# Side-chain changes in a minibinder against proteinase inhibitor I78

The target is proteinase inhibitor I78 from Eurotiales.

Target sequence: MPLVVPGINSNMGDKSEWANKLMGKKISDSTSDEVSFAKKDLPESHRVLKPDDMKSMDHNPDRLNVHVDHDGTVRDVTYG

Starting binder sequence: SSLESLMDPEIRAMIRRIAEKVVAEAKSEEEFNKLAYDGIRRIEDKIKAKGVSKAQAYAYLRKLYQELQS

The two are predicted to dock like this:
């Protein structure tokens, strides 16, 4: 269940909603549940970044960056 | 939940302590996510030794956080 905090309702709120959905989960091919999130449910403009991945120098303010740990667990969610 | 019944009691207690700290300290959803993940990461080796993934630990932590908020 996403957390609702008064005063967070702009672009920051959208990132916060995605963080609430994704943090601590693994991205899966088909299943969304309490430990996984289905890749098909991510926004069209997204990328999944592993710790070893070379981050692109371009910025796309509409692109959701899903940062995962070495074991695939989502550790951070950013736009850019 | 089924996560709770499958998880070692010592691991559940560690996660509860993290959840209680996060309730006391987090002032936003962003702080919750960072504090929660950092807390789980610090016990990663212990939970792995008991067959608990970070995803499972985080899911349990989120459930406890919601209960403590209600």
């Amino acid at each position: 269940m996403p957390l609702v905090v008064p005063g967070i309702n702009s672009n920051m709120g959208d990132k916060s909603e995605w963080a609430n959905k994704l943090m601590g989960k693994k991205i899966s091919d088909s299943t969304s549940d309490e430990v996984s999130f289905a890749k098909k449910d991510l926004p069209e403009s997204h990328r999944v970044l592993k710790p070893d991945d070379m981050k692109s120098m371009d910025h796309n303010p509409d692109r959701l960056n899903v940062h995962v740990d070495h074991d695939g667990t989502v550790r951070d969610v950013t736009y850019g | 939940s089924s996560l709770e019944s499958l998880m070692d009691p010592e691991i559940r207690a560690m996660i509860r302590r993290i959840a209680e700290k996060v309730v006391a300290e987090a002032k936003s959803e962003e702080e919750f996510n960072k504090l929660a993940y950092d807390g789980i990461r610090r016990i990663e080796d212990k939970i792995k030794a008991k067959g608990v993934s970070k995803a499972q630990a985080y899911a349990y932590l989120r459930k406890l956080y919601q209960e403590l908020q209600s």

None of these binders has been made or tested, so all structures and binding outcomes are predictions.

## Helices 3 and 4 across the target surface

If S2K+Y37R+Y58M is introduced into the starting binder, the first parent, predicted binding weakens sharply. In the parent, Y37 on helix 3 rests on target M23 and R75 and hydrogen-bonds to target D69, while Y58 on helix 4 covers target M23 and G24. Binder S2 makes no lasting contact. The new design cannot be placed reliably, plausibly because both rings around target M23 are gone.

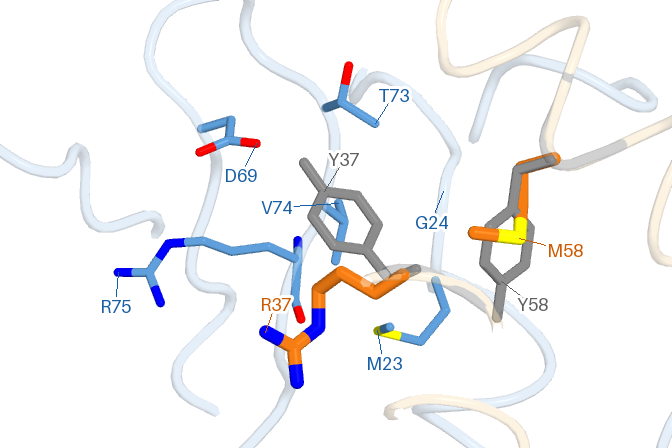
Y37R+Y58M overlaid on the parent's pose near target M23, G24, D69 and R75, with old side chains gray, new ones orange and target residues blue. Dashes in these pictures mark polar contacts in a single prediction; the description keeps to bonds found in a majority of the models.

Put simply, F32W+K63I is expected to make the binder stick less tightly. Neither position 32 on helix 3 nor 63 on helix 4 steadily touches the target, before or after. Binder R62 now lies near target K25, and repulsion between these positive charges may contribute.

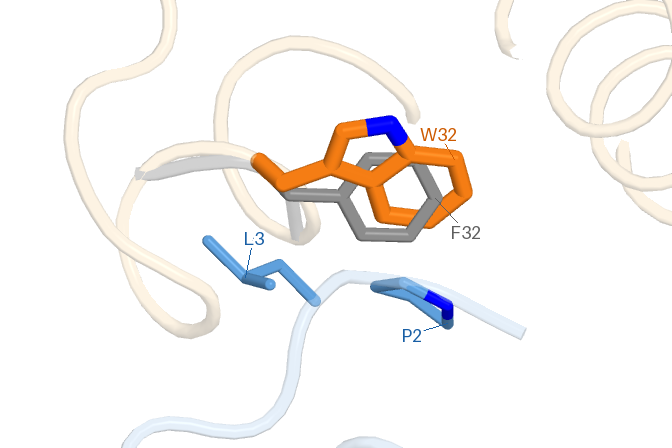
F32W beside target P2 and L3.

The F32V+A55V change seems to hurt predicted binding badly. On helix 4, A55 touches target V35, and valine also reaches target K25 and K26. Position 32 still makes no steady contact, but binder E29 loses its hydrogen bond and packing with target N20. The extra bulk at 55 may disturb the fit, although the changes are not separated.

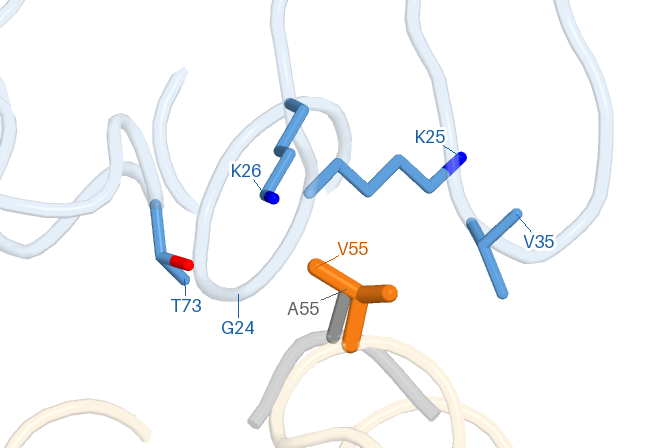
A55V among target K25, K26 and V35.

Against the parent, F32Y+N33A+A59K is predicted to give a much poorer binder. Alanine removes the helix 3 amide that hydrogen-bonds to target N20 and leans on target M23. Lysine puts a long chain where A59 of helix 4 sits against target E34. No dependable pose emerges, so the cause is uncertain.

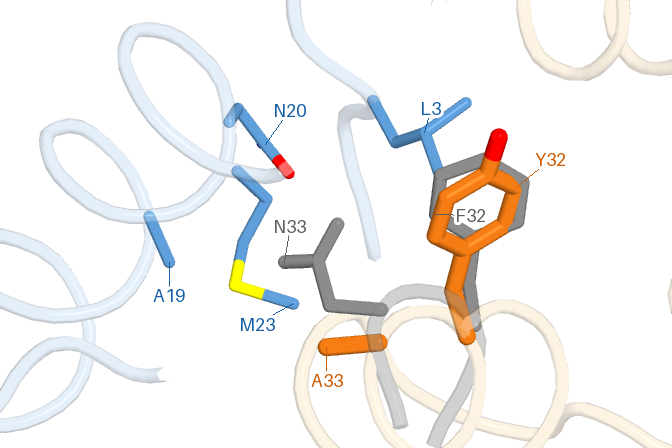
N33A+F32Y overlaid on the parent's pose near target L3, A19, N20 and M23.

With E29D+Y37Q+E44L in place on helix 3, computed binding falls steeply. D29 keeps the hydrogen bond to target N20, and L44 removes a negative charge near target D71. Q37 still touches target M23 but loses target R75 and D69, which suggests that glutamine cannot replace tyrosine's broad ring and distant hydroxyl.

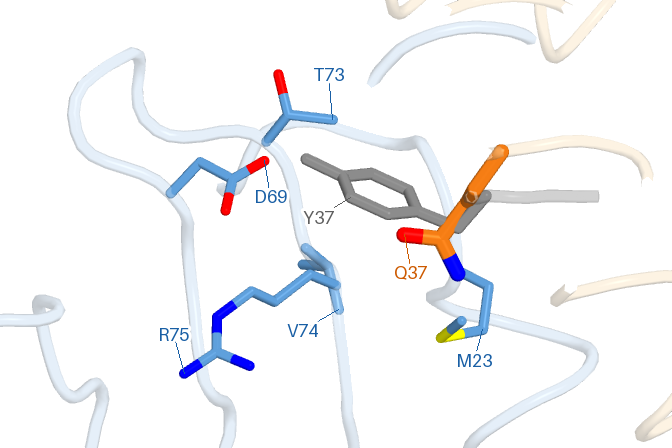
Y37Q facing target M23, D69 and R75.

Carrying K27D+E44F+Q56R, the binder is modelled to bind far less readily. Q56 on helix 4 only grazes target V35, whereas R56 forms a salt bridge with target E34. Neither loop residue D27 nor F44 holds a contact. The binder shifts on the target, so the new bridge may come at the expense of overall fit.

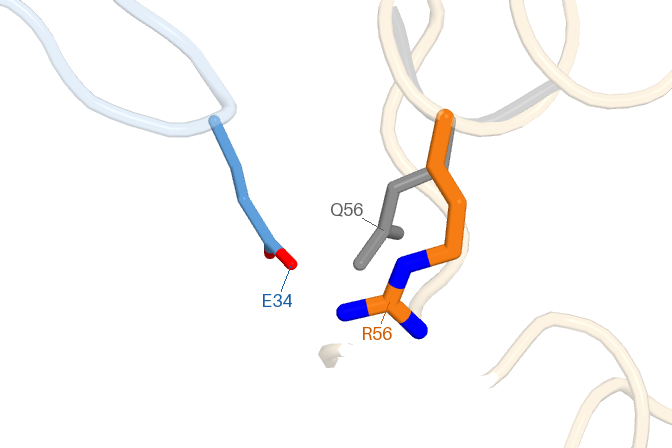
Q56R near target E34, with the parent overlaid on the new pose.

If E29Y+F32L+R62G is introduced, predicted binding drops greatly. The design gives up the side chains that hydrogen-bond to target N20 from position 29 and to its backbone from position 62, and glycine may also loosen helix 4. Its placement is too uncertain to confirm either explanation.

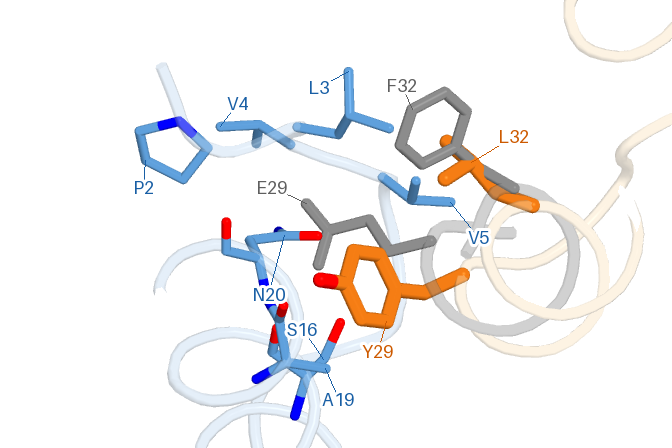
E29Y+F32L overlaid on the parent's pose near target L3, S16, A19 and N20.

In short, E30S+Y37H is predicted to make the binder hold far less tightly. E30 on helix 3 has no steady partner in the parent, so suspicion falls on histidine, which may be too short to span target M23, R75 and D69 as Y37 does. There is no trustworthy pose to check this against.

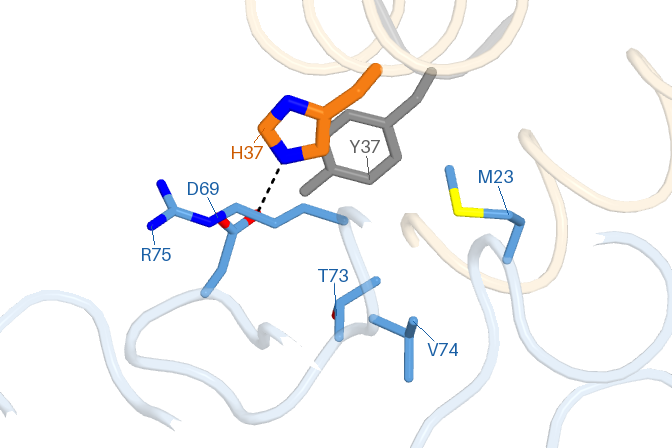
Y37H with target M23, D69 and R75.

The E44D+Y58W+Y65A change appears very harmful to predicted binding. W58 still covers target M23 and G24, D44 has no partner, and A65 on helix 4 meets target V5. The binder moves, gaining contacts near the target's N-terminus while binder L3 and E29 let go of target E34 and N20. The altered bulk along helix 4 may drive this movement.

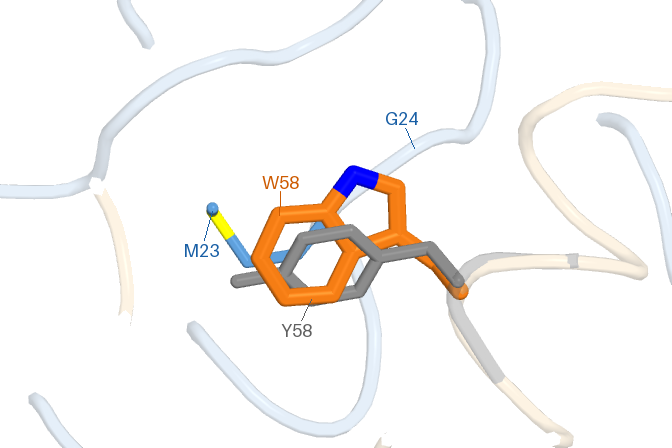
Y58W at target M23 and G24, with the parent overlaid on the new pose.

Relative to the parent, A55L+A59V is expected to leave a far weaker binder. The parent's alanines lie against target V35 and E34, respectively, and their replacements leave the binder without a well-defined placement. Larger, branched side chains probably keep helix 4 from approaching closely.

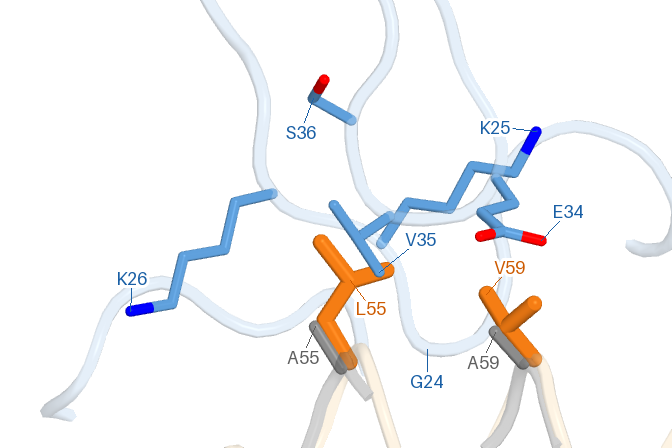
A55L+A59V overlaid on the parent's pose near target K25, K26, E34 and V35.

## Around the target helix from K15 to N20

With N33F+K34R+L61G in place, predicted binding rises, and this design becomes the parent. On helix 3, F33 trades the hydrogen bond to target N20 for packing across target A19, N20 and M23, a largely nonpolar patch that should suit a phenyl ring. Positions 34 and 61 hold no contacts. The pose adjusts, releasing target E34 from binder L3 and target N20 from binder E29, while binder R62 reaches the backbone of target E34 and nears target K25. F33 is the likeliest contributor but is not isolated.

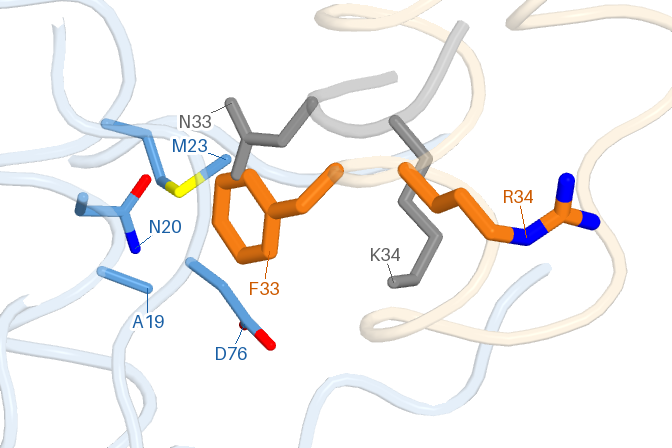
N33F+K34R near target A19, N20, M23 and D76.

Given E30D+R62K, the binder is modelled to bind more readily, and both changes carry forward into a new parent. Unlike E30, the shorter D30 forms a salt bridge with target K15. K62 exchanges arginine's hydrogen bonds to the backbone of target M23 and E34 for one to that of N20, remaining near target K25. Binder F32 and F33 gain target P6, and F33 also gains target S16, suggesting that helix 3 seats more closely.

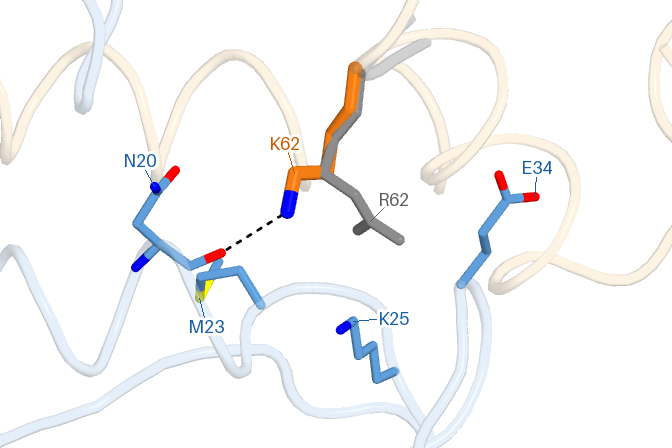
R62K among target N20, M23, K25 and E34.

## Positions away from the contact surface

If R17E+A24R+L68I is introduced, predicted binding stays about the same, and the parent is retained. Positions 17 and 24 on helix 2 and 68 on helix 4 have no persistent target partner in either form, which probably explains the tolerance.

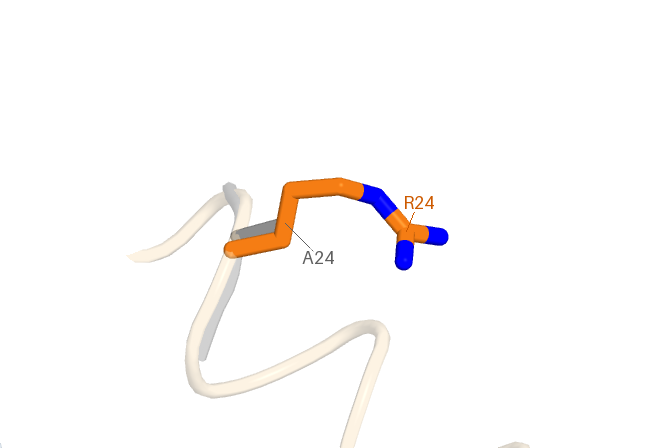
A24R, with no target residue close enough to show.

Put simply, R41A+L68I is expected to leave the binder sticking much as before, and it is not adopted. Neither position 41 on helix 3 nor 68 engages the target. Packing of binder E29 against target S16 and binder Y37 against target M23 lapses without evident cost.

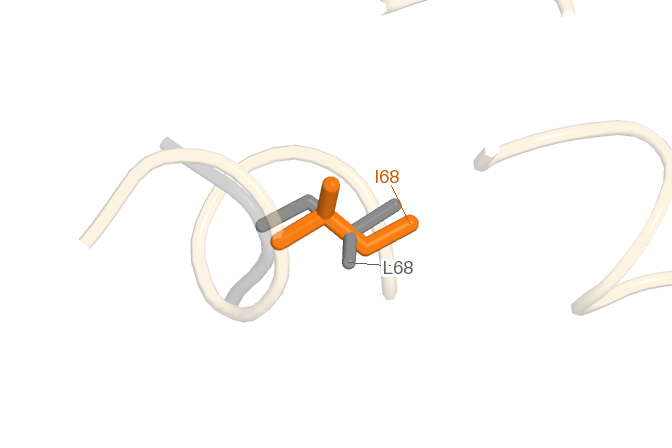
L68I, with no target residue in range.

The S5R+A13R+I18L change seems to hurt computed binding. These positions on helices 1 and 2 make no steady contact before or after, and binder Y37 even gains target T73. The contacts do not explain the decline.

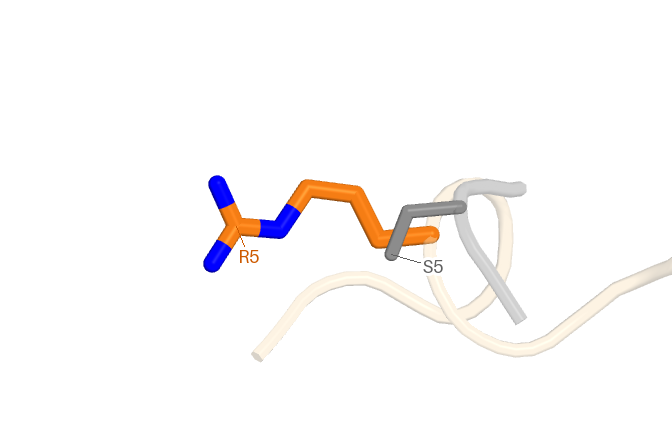
S5R, with no target residue near enough to draw.

## Helix 3 and the rim of the interface

Against the parent, L3Y+F33Y is predicted to give a much poorer binder. On helix 1, Y3 turns a glancing contact with target E34 into a hydrogen bond. Y33 keeps target A19 and M23 but loses P6, S16 and N20. The binder shifts, and its F32, Y37 and Q69 also lose packing. The added hydroxyl may fit poorly where phenylalanine sits snugly, although L3Y could share responsibility.

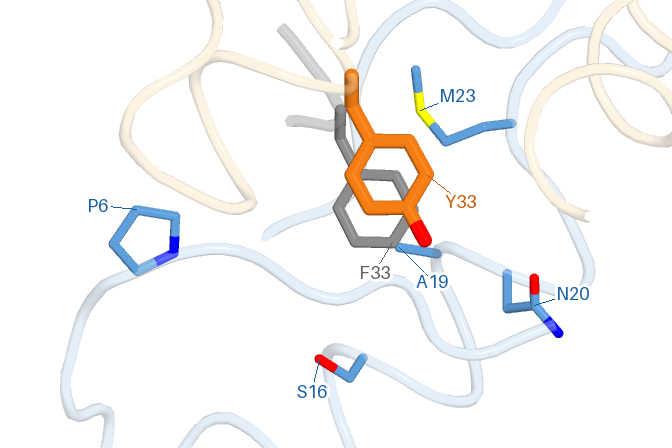
F33Y near target P6, S16, A19, N20 and M23.

With G39Y+R41A+Q56M in place, modelled binding falls. Positions 39 and 41 on helix 3 stay off the target, and M56 skims target V35 just as Q56 does. Binder E29 loses packing with target S16, and binder F32 and F33 lose target P6. A large ring in place of glycine may displace helix 3.

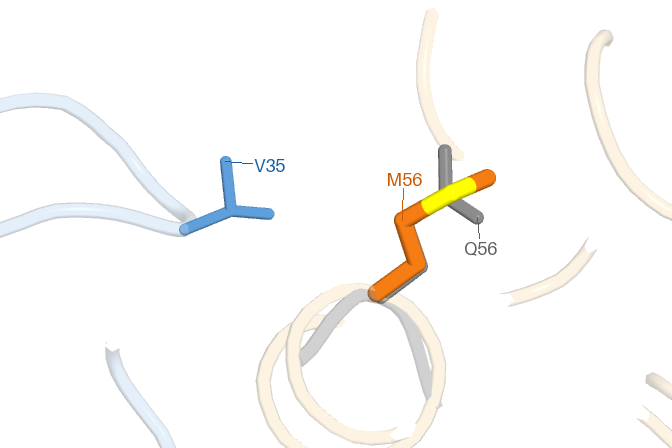
Q56M beside target V35.

Carrying L3A+K27Q+E44M, the binder is predicted to bind far less readily. It loses only faint contacts, from binder L3 to target E34 and from loop residue K27 to target V4, while M44 removes a like charge near target D71. These differences do not account for so large a drop.

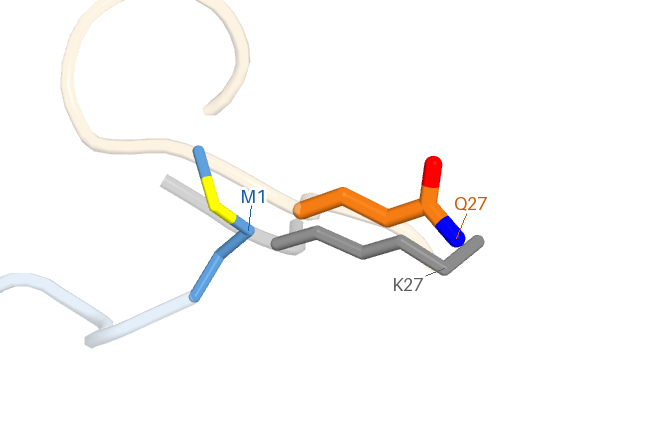
K27Q near target M1.

If G39Y+K50H+Q56M is introduced, expected binding weakens greatly. Positions 39 and 50 on helix 3 have no steady partners, and position 56 still only brushes target V35. The pose moves, taking binder F32 and F33 off target P6 and F33 off target S16. Both designs containing G39Y+Q56M lose these P6 contacts, which suggests an indirect effect of that pair.

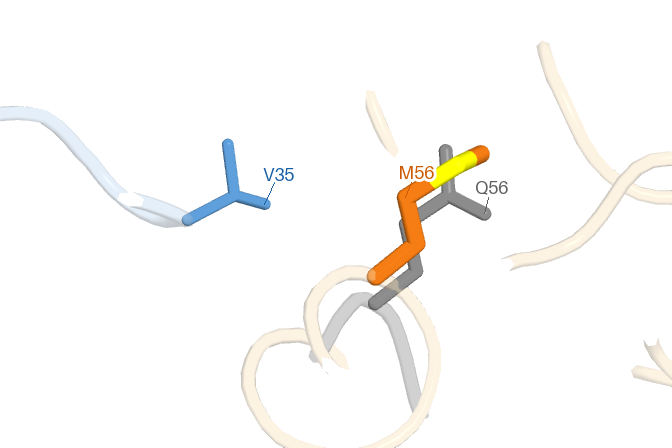
Q56M next to target V35.

## What the target wants from a binder

The best design carries E30D+N33F+K34R+L61G+R62K. It is predicted to bind far better than the starting binder, through a confidently modelled interface.

Final binder sequence: SSLESLMDPEIRAMIRRIAEKVVAEAKSEDEFFRLAYDGIRRIEDKIKAKGVSKAQAYAYGKKLYQELQS

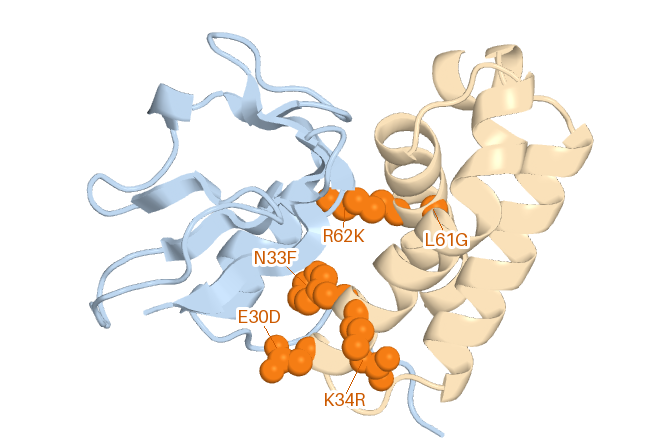
The final complex, with the target pale blue, the binder pale orange and side chains that differ from the start as orange spheres.

The predictions favor three aromatic binder residues around target M23. Phenylalanine at 33 also spans target P6, S16, A19 and N20, tyrosine at 37 reaches target R75 and hydrogen-bonds to target D69, and tyrosine at 58 covers target G24. Binder F32 extends the packing at target P6, and small alanines at 55 and 59 lie against target V35 and E34.

Around this core, the favored design has polar anchors: binder E29 with target S16, binder D30 with target K15, binder K54 with target D69 and D71, binder K62 with the backbone of target N20, and binder K63 with target E34.

The predictions argue against replacing the tyrosines at 37 and 58, adding a hydroxyl at 33, or adding bulk at 39, 55 or 59. Every design that replaces binder E44 also fares much worse, despite its like charge near target D71, and a new polar bond to target E34 is no guarantee of improvement. Because all changes come in groups, these preferences for single positions remain inferences.